Scientist: How does a small protein grip a site where exposed strands and loops mix greasy side chains with acidic ones? The target is the decorator protein from Casjensviridae.

Target sequence: MTNFGPIAGVSVDNSNANGNIQLFAGESDIVTTQVQLVTGVAYVGGQVLGRVTASGLFAKHDPAATDGSQNATHILGYDVPTPTAGKWEGAYSGGVFNVDALTFNAASNTVQKKIAVFDGTNIVAQRLYGNPAPNSGPV

Starting minibinder: SYYYFLNGYYVAFAEDPNGNQHLRLAKTEDAAVKKAIKLALEKGYKIVPPKHKFPGFDEKLFNKVFKKTIKILKKLQ

Modelled complex:
Amino acid sequence: MTNFGPIAGVSVDNSNANGNIQLFAGESDIVTTQVQLVTGVAYVGGQVLGRVTASGLFAKHDPAATDGSQNATHILGYDVPTPTAGKWEGAYSGGVFNVDALTFNAASNTVQKKIAVFDGTNIVAQRLYGNPAPNSGPV
Amino acid sequence: SYYYFLNGYYVAFAEDPNGNQHLRLAKTEDAAVKKAIKLALEKGYKIVPPKHKFPGFDEKLFNKVFKKTIKILKKLQ
């Protein structure tokens, strides 16, 4: 790592307007694709997504769902406050991500639960070593 | 400030046969070029610009590495 000097937003919420937090956790094979979102709700960059089987549309991951969106498969690449029907948005389908940069369902309220969300997928979530995520330290 | 796209890394984008793009990160320009060449020669992926410019994407830096990579790849093919 070159000179560490993240300015990262001092607020702890990875999904807010101060989202200057590093999204990726190192050098990895990061895979991007396109998704269409379930409309009627706002999405933020870093939102964990699951595919609704019946429609093929992506919704916010919900571990309690039974419609297919309980399976986290994608991470939204940027804010989409007003999704448009039929529009394709950029998303990640693989890679190693800073767990503190992602937005999870409220039920995934510990780091262990957040990491486990991606078990069996091409996505890995982990803490960013030595970085100023919520408990930052020197690089 | 942003996510600086990859926190000071150089990036190569390569498209697989299914249309998904793969990124390889490297600390140096030469390493990024080598990773891109490896994807093209070993996996048959196309070296391409990104389909989406995610937050933190540095277009000037990407284009520099991309042009160098394409020039080298054409010599090898």

Colleague: It has to satisfy backbone hydrogen bonds and cover hydrophobic surface without stranding a charge. The starting binder pairs its second strand with target Ile30 and Thr32, with loops on either side. All structures and outcomes here are computed, and none is measured.

Scientist: Binder Leu6 rests on target Phe24, and Leu25 on Glu27 and Ile30. Are L6F and L25F likely to reinforce the interaction?

Colleague: No, it is likely badly undermined. The mutant has no reliable placement. Bulkier rings may crowd the interface, though either replacement could be responsible.

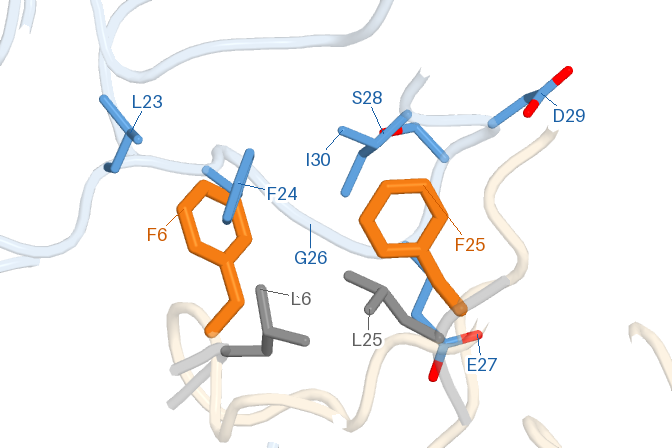
L6F and L25F near target Phe24, Glu27 and Ile30, with old side chains gray, new ones orange and target residues blue. These views use one predicted model apiece and draw its polar contacts as dashes; the description keeps to bonds found in a majority of the models.

Scientist: Binder Tyr9 lies against target Glu27, and Asn20 hydrogen-bonds to Thr33. Could Y9K with N20Q boost binding?

Colleague: No, they likely reduce it sharply. No dependable complex emerges, so a lysine near the acid is apparently not enough.

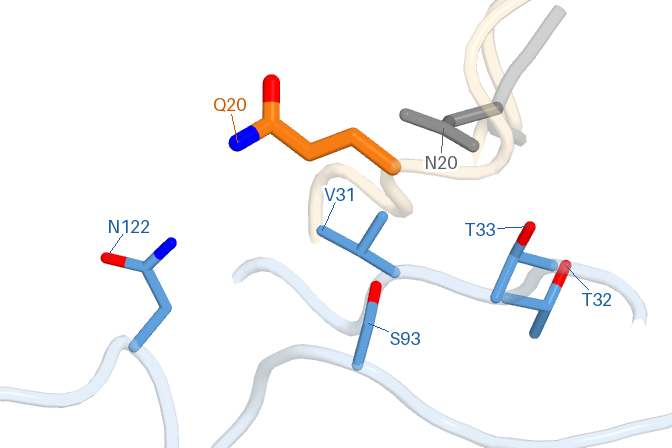
N20Q beside target Val31, Thr32 and Thr33.

Scientist: Binder Arg24 forms a salt bridge with target Asp29, while His52 touches Gln34, Glu89 and Gly90. Would R24Y with H52N destabilise the complex?

Colleague: Yes, likely severely. The binder's position becomes uncertain. Losing a charge pair and a ring together could explain that.

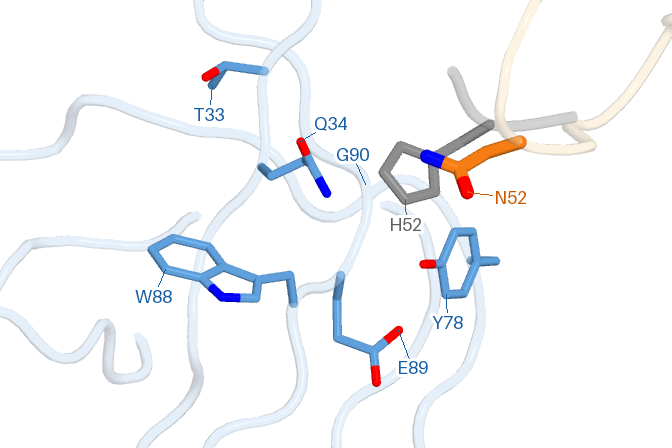
H52N near target Gln34, Glu89 and Gly90.

Scientist: What would you expect from S1E with Y3L? Binder Ser1 has no steady partner, and Tyr3 covers target Asn20, Ile21 and Leu23.

Colleague: Expect much weaker binding. Leu3 meets target Leu23 and Gly45, while Glu1 sits against Asp79, where like charges may repel. The binder shifts, losing contacts with target Phe24, Glu27 and Tyr92.

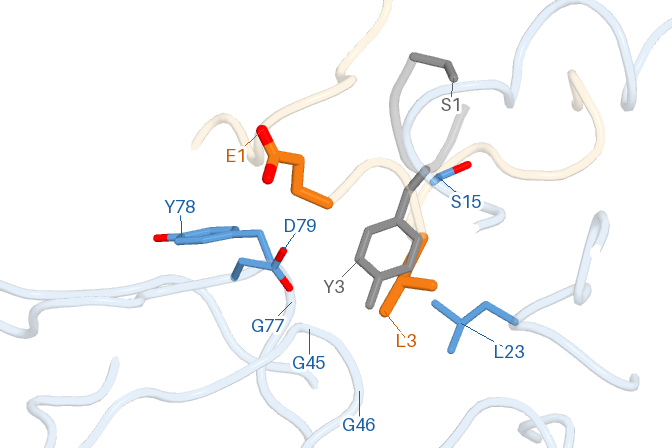
Y3L and S1E with target Leu23, Gly45 and Asp79.

Scientist: Binder Phe54 nestles among target Thr32, Gly77, Tyr78, Gly90 and Tyr92. What affinity change is expected for F54D?

Colleague: A large predicted decrease, with no convincing pose. This patch probably wants a hydrophobic ring, and burying a carboxylate there would cost it its water.

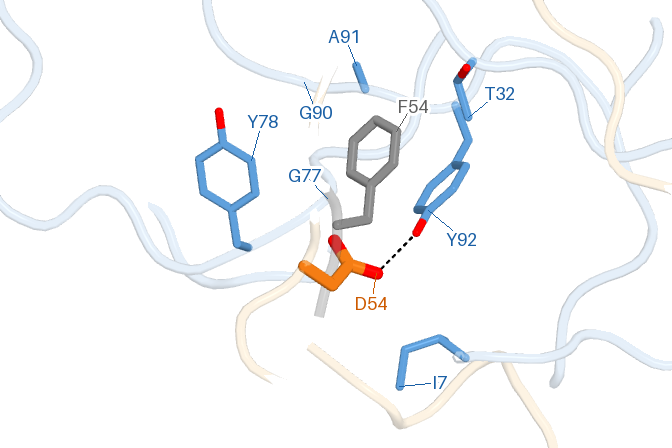
F54D among target Thr32, Tyr78, Gly90 and Tyr92.

Scientist: Does a mutant with Y3R and L25F bind less well than the incumbent? Binder Tyr3 covers target Asn20, Ile21 and Leu23, and Leu25 touches Glu27 and Ile30.

Colleague: Yes, far less well in the prediction, with no trustworthy docking. L25F now appears in two losing pairs, which makes it a suspect without clearing arginine.

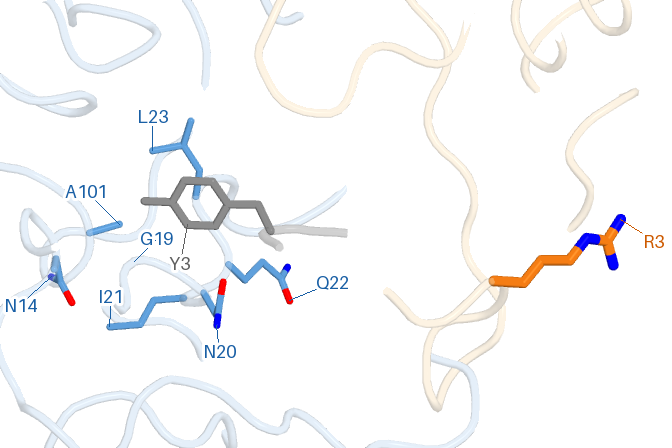
Y3R near target Asn20, Ile21 and Leu23.

Scientist: Binder Gln21 pairs its backbone with target Thr32, and Lys51 grazes Gln34. Would Q21W with K51Q reinforce the interaction?

Colleague: No, it is likely undermined. Trp21 keeps the backbone bond and adds packing on target Thr33 and Gln34, but Gln51 has no steady partner. The binder shifts and its His52 leaves target Gly90, perhaps offsetting the added packing.

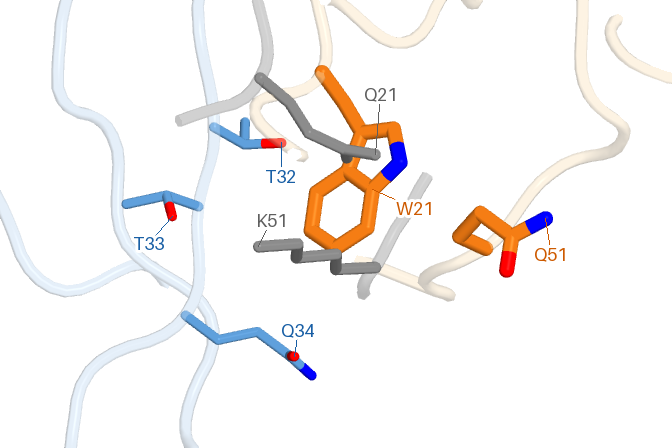
Q21W and K51Q beside target Thr32, Thr33 and Gln34.

Scientist: Could H52Q with F54Y boost binding? Binder His52 touches target Gln34, Glu89 and Gly90, and Phe54 occupies the patch around Tyr78 and Tyr92.

Colleague: No, they likely reduce it greatly, leaving no credible pose. The patch may dislike a hydroxyl, or position 52 may miss its ring.

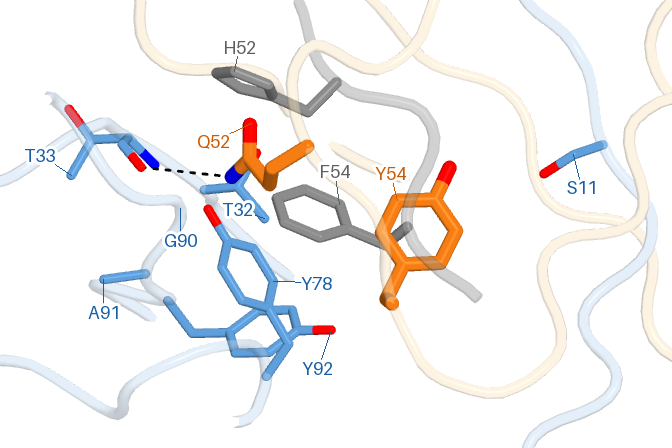
F54Y and H52Q near target Thr32, Tyr78, Gly90 and Tyr92.

Scientist: Would Y9I with H52S destabilise the complex? They remove the binder rings lying on target Glu27 and on Gln34, Glu89 and Gly90.

Colleague: Yes, likely by a lot, and the placement is unresolved. Asparagine, glutamine and serine at 52 all appear in losing pairs, hinting that a flat ring matters there.

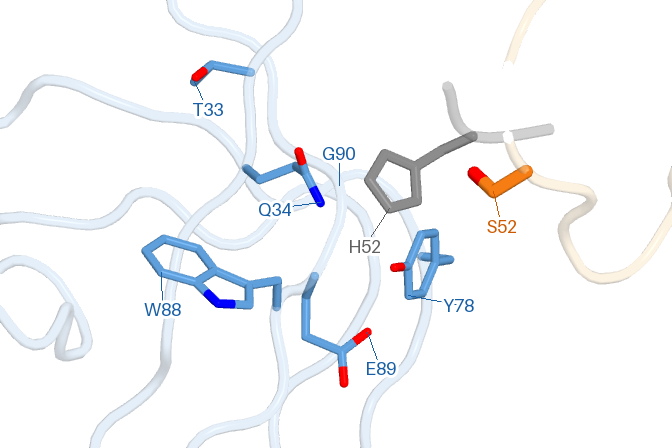
H52S near target Gln34, Glu89 and Gly90.

Scientist: Binder Tyr4 makes no steady contact. What would you expect from Y4F?

Colleague: Expect stronger binding, probably, and this mutant becomes the incumbent. Phe4 only brushes target Ile21 and Leu23, but dropping the hydroxyl may ease its approach to those greasy residues. The pose shifts: binder Gln21 gains a hydrogen bond to target Thr32 and His52 one to Tyr78, while His22 leaves Asp29.

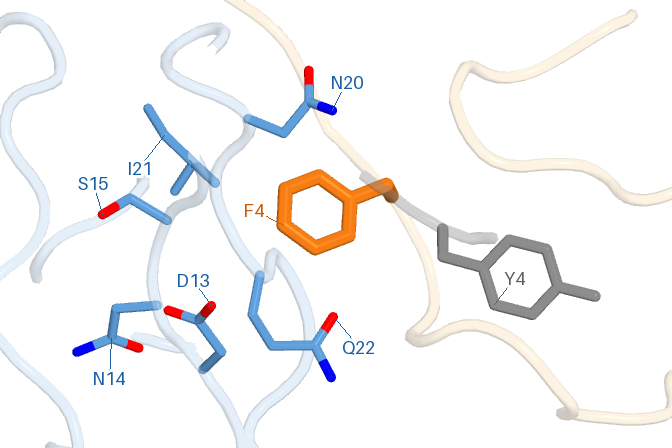
Y4F near target Asn20, Ile21 and Gln22.

Scientist: Binder His22 touches target Val31, and Leu23 both packs and pairs its backbone with Ile30. What affinity change is expected for H22W with L23I?

Colleague: A steep predicted decrease, with no reliable arrangement. A large indole or a branch next to the backbone might disturb the strand pairing.

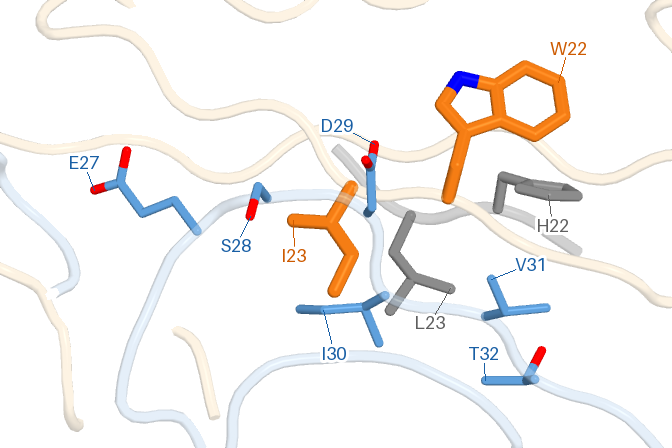
L23I and H22W along target Asp29, Ile30 and Val31.

Scientist: Binder Tyr3 now just skims target Ile21 and Leu23. His52 hydrogen-bonds to Gln34 and Tyr78 and touches Glu89 and Gly90. Do Y3K and H52F together bind less well than the incumbent?

Colleague: No, the mutant is predicted to bind better, and both replacements stay. Lys3 lies on target Asn20 and pairs its backbone with Ile21. Phe52 packs against Gln34, Trp88, Glu89 and Gly90, although the shift takes binder Phe54 off Tyr78. Either the backbone bond or the greasier ring could account for the gain.

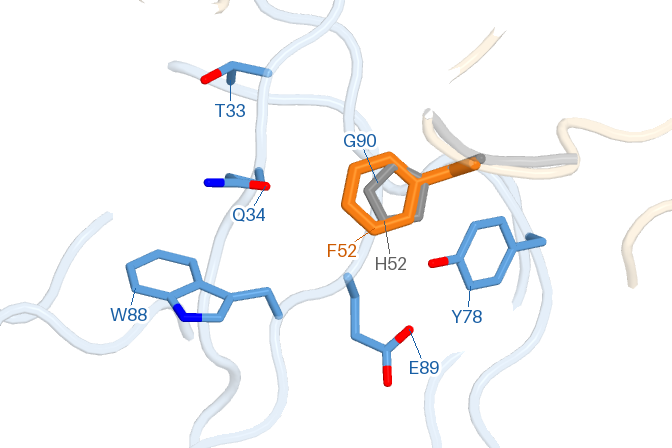
H52F near target Gln34, Trp88, Glu89 and Gly90.

Scientist: Binder Leu25 now touches target Ile30. Is L25F alone likely to reinforce the interaction?

Colleague: No, it is likely badly undermined. The binder adopts a different pose, with Phe25 on target Phe24 and Pro138. The ring probably cannot fit where leucine does, consistent with both earlier pairs containing it.

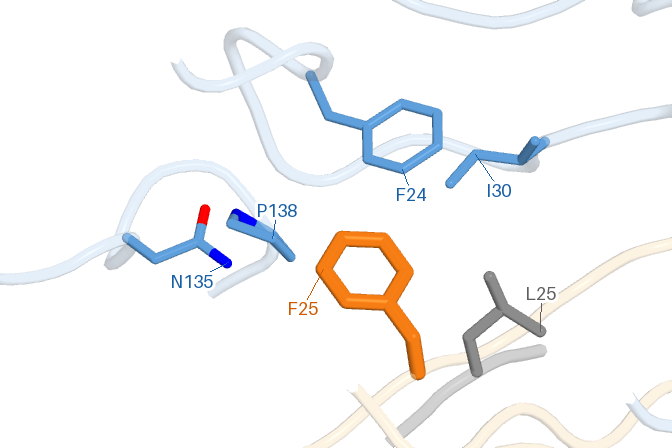
L25F with target Phe24, Ile30 and Pro138.

Scientist: Binder Leu6 still rests on target Phe24. Could L6S boost binding?

Colleague: No, binding likely stays level, and leucine remains. Ser6 has no steady contact. Binder Phe4 loses target Leu23 and Phe5 loses Asn20 and Ile21, but Phe54 regains Tyr78, which may compensate.

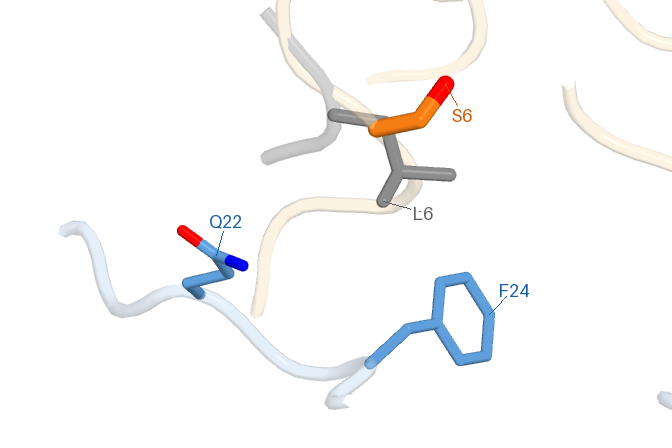
L6S near target Gln22 and Phe24.

Scientist: Binder Ala12, in the first strand, has no steady target contact, and Lys51 grazes target Gln34. Would A12F with K51L destabilise the complex?

Colleague: No, it is likely stabilised, and this is the new incumbent. Leu51 packs on target Thr33 and Gln34, plausibly covering their nonpolar parts. Phe12 stays off the target but could act through the fold, so neither gets sole credit. As the pose shifts, binder Phe5 gains target Asn16, His22 trades Val31 for Asp29, Leu25 trades Ile30 for Phe24, and Asn20 loses its bond to Thr33.

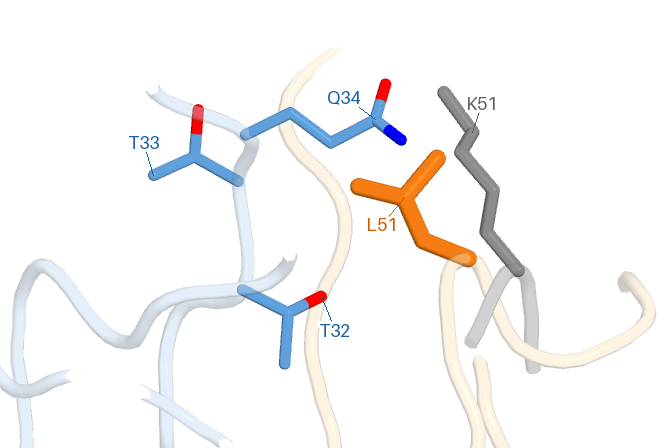
K51L beside target Thr32, Thr33 and Gln34.

Scientist: What would you expect from Y9K with F52Y? Binder Tyr9 touches target Glu27, and Phe52 now sits among Thr32, Gly77, Tyr78, Gly90, Ala91 and Tyr92.

Colleague: Expect weaker binding, likely. Lys9 finds no steady partner, and Tyr52 moves out to target Gln34, Trp88, Glu89 and Gly90. Binder Arg24 gains a salt bridge to target Asp29 and Phe5 a backbone bond to Leu23, apparently without making up the loss. The hydroxyl may suit the patch poorly, though losing Tyr9 could also matter.

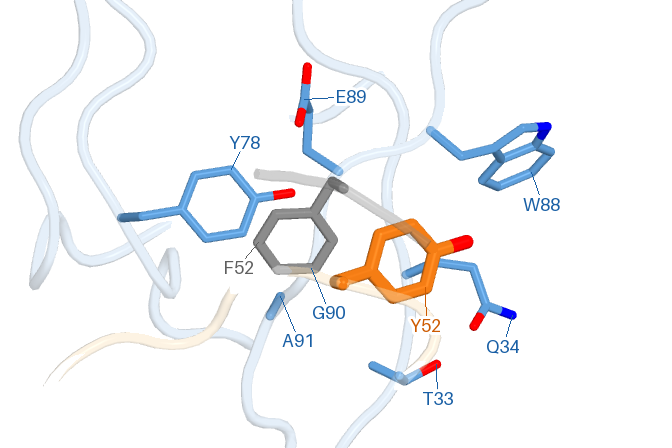
F52Y near target Gln34, Tyr78, Trp88 and Gly90.

Scientist: Binder Phe5 spreads over target Asn14 to Asn16 and Asn20 to Gln22, pairing its backbone with Ile21. What affinity change is expected for F5V?

Colleague: None to speak of in the prediction, so phenylalanine stays. Val5 keeps target Asn20 and the Ile21 bond, and binder Lys3 adds a backbone bond to Gly19. Backbone pairing may matter more here than side-chain area.

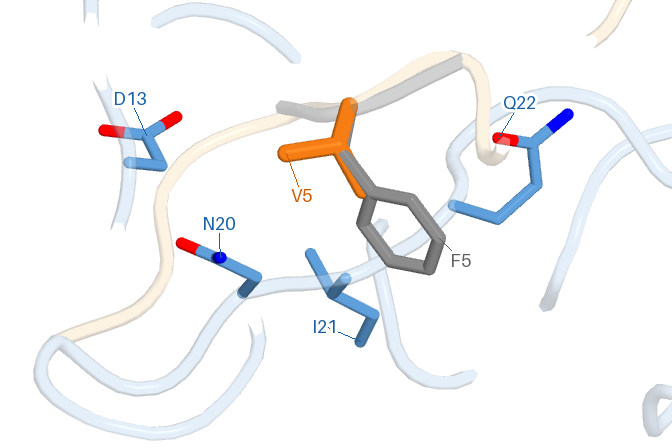
F5V near target Asn20, Ile21 and Gln22.

Scientist: Which design comes out best overall?

Colleague: The one carrying Y3K, Y4F, A12F, K51L and H52F. It is predicted to bind far better than the start, with a confidently modelled interface.

Final sequence: SYKFFLNGYYVFFAEDPNGNQHLRLAKTEDAAVKKAIKLALEKGYKIVPPLFKFPGFDEKLFNKVFKKTIKILKKLQ

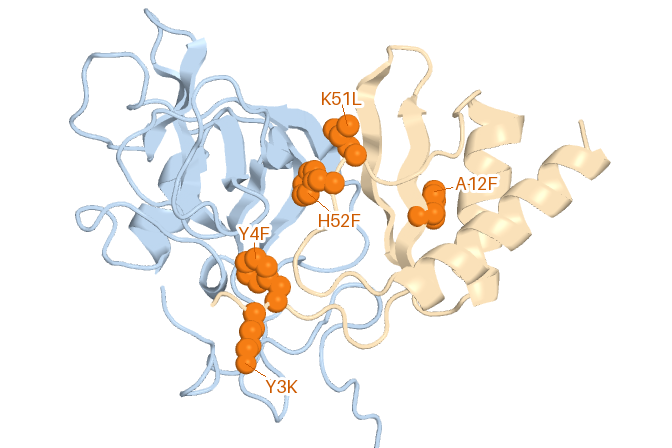
The final complex, with the target pale blue, the binder pale orange and the changed side chains as orange spheres.

Scientist: So what does this target want from a binder?

Colleague: The predictions favor backbone pairing flanked by hydrophobic packing. Binder positions 21 and 23 pair with target Thr32 and Ile30, and positions 3 and 5 with Ile21. Phe4 covers target Ile21, Leu23 and Ala101, while binder Leu23, Leu25 and Phe54 gather on Phe24.

The target patch around Tyr78 and Tyr92 favors a plain aromatic ring, supplied first by binder Phe54 and finally by Phe52, with Leu51 nearby on Thr33 and Gln34. The target's acids keep partners too: binder His22 and Arg24 at Asp29, and Tyr9 and Lys35 at Glu27. Positions 5 and 6 tolerate smaller side chains.

The clearest things to avoid are phenylalanine at 25 and aspartate at 54. On evidence from pairs only, the predictions also disfavor small polar residues at 52, tyrosine in the aromatic patch, replacing Tyr9, and an acid facing target Asp79.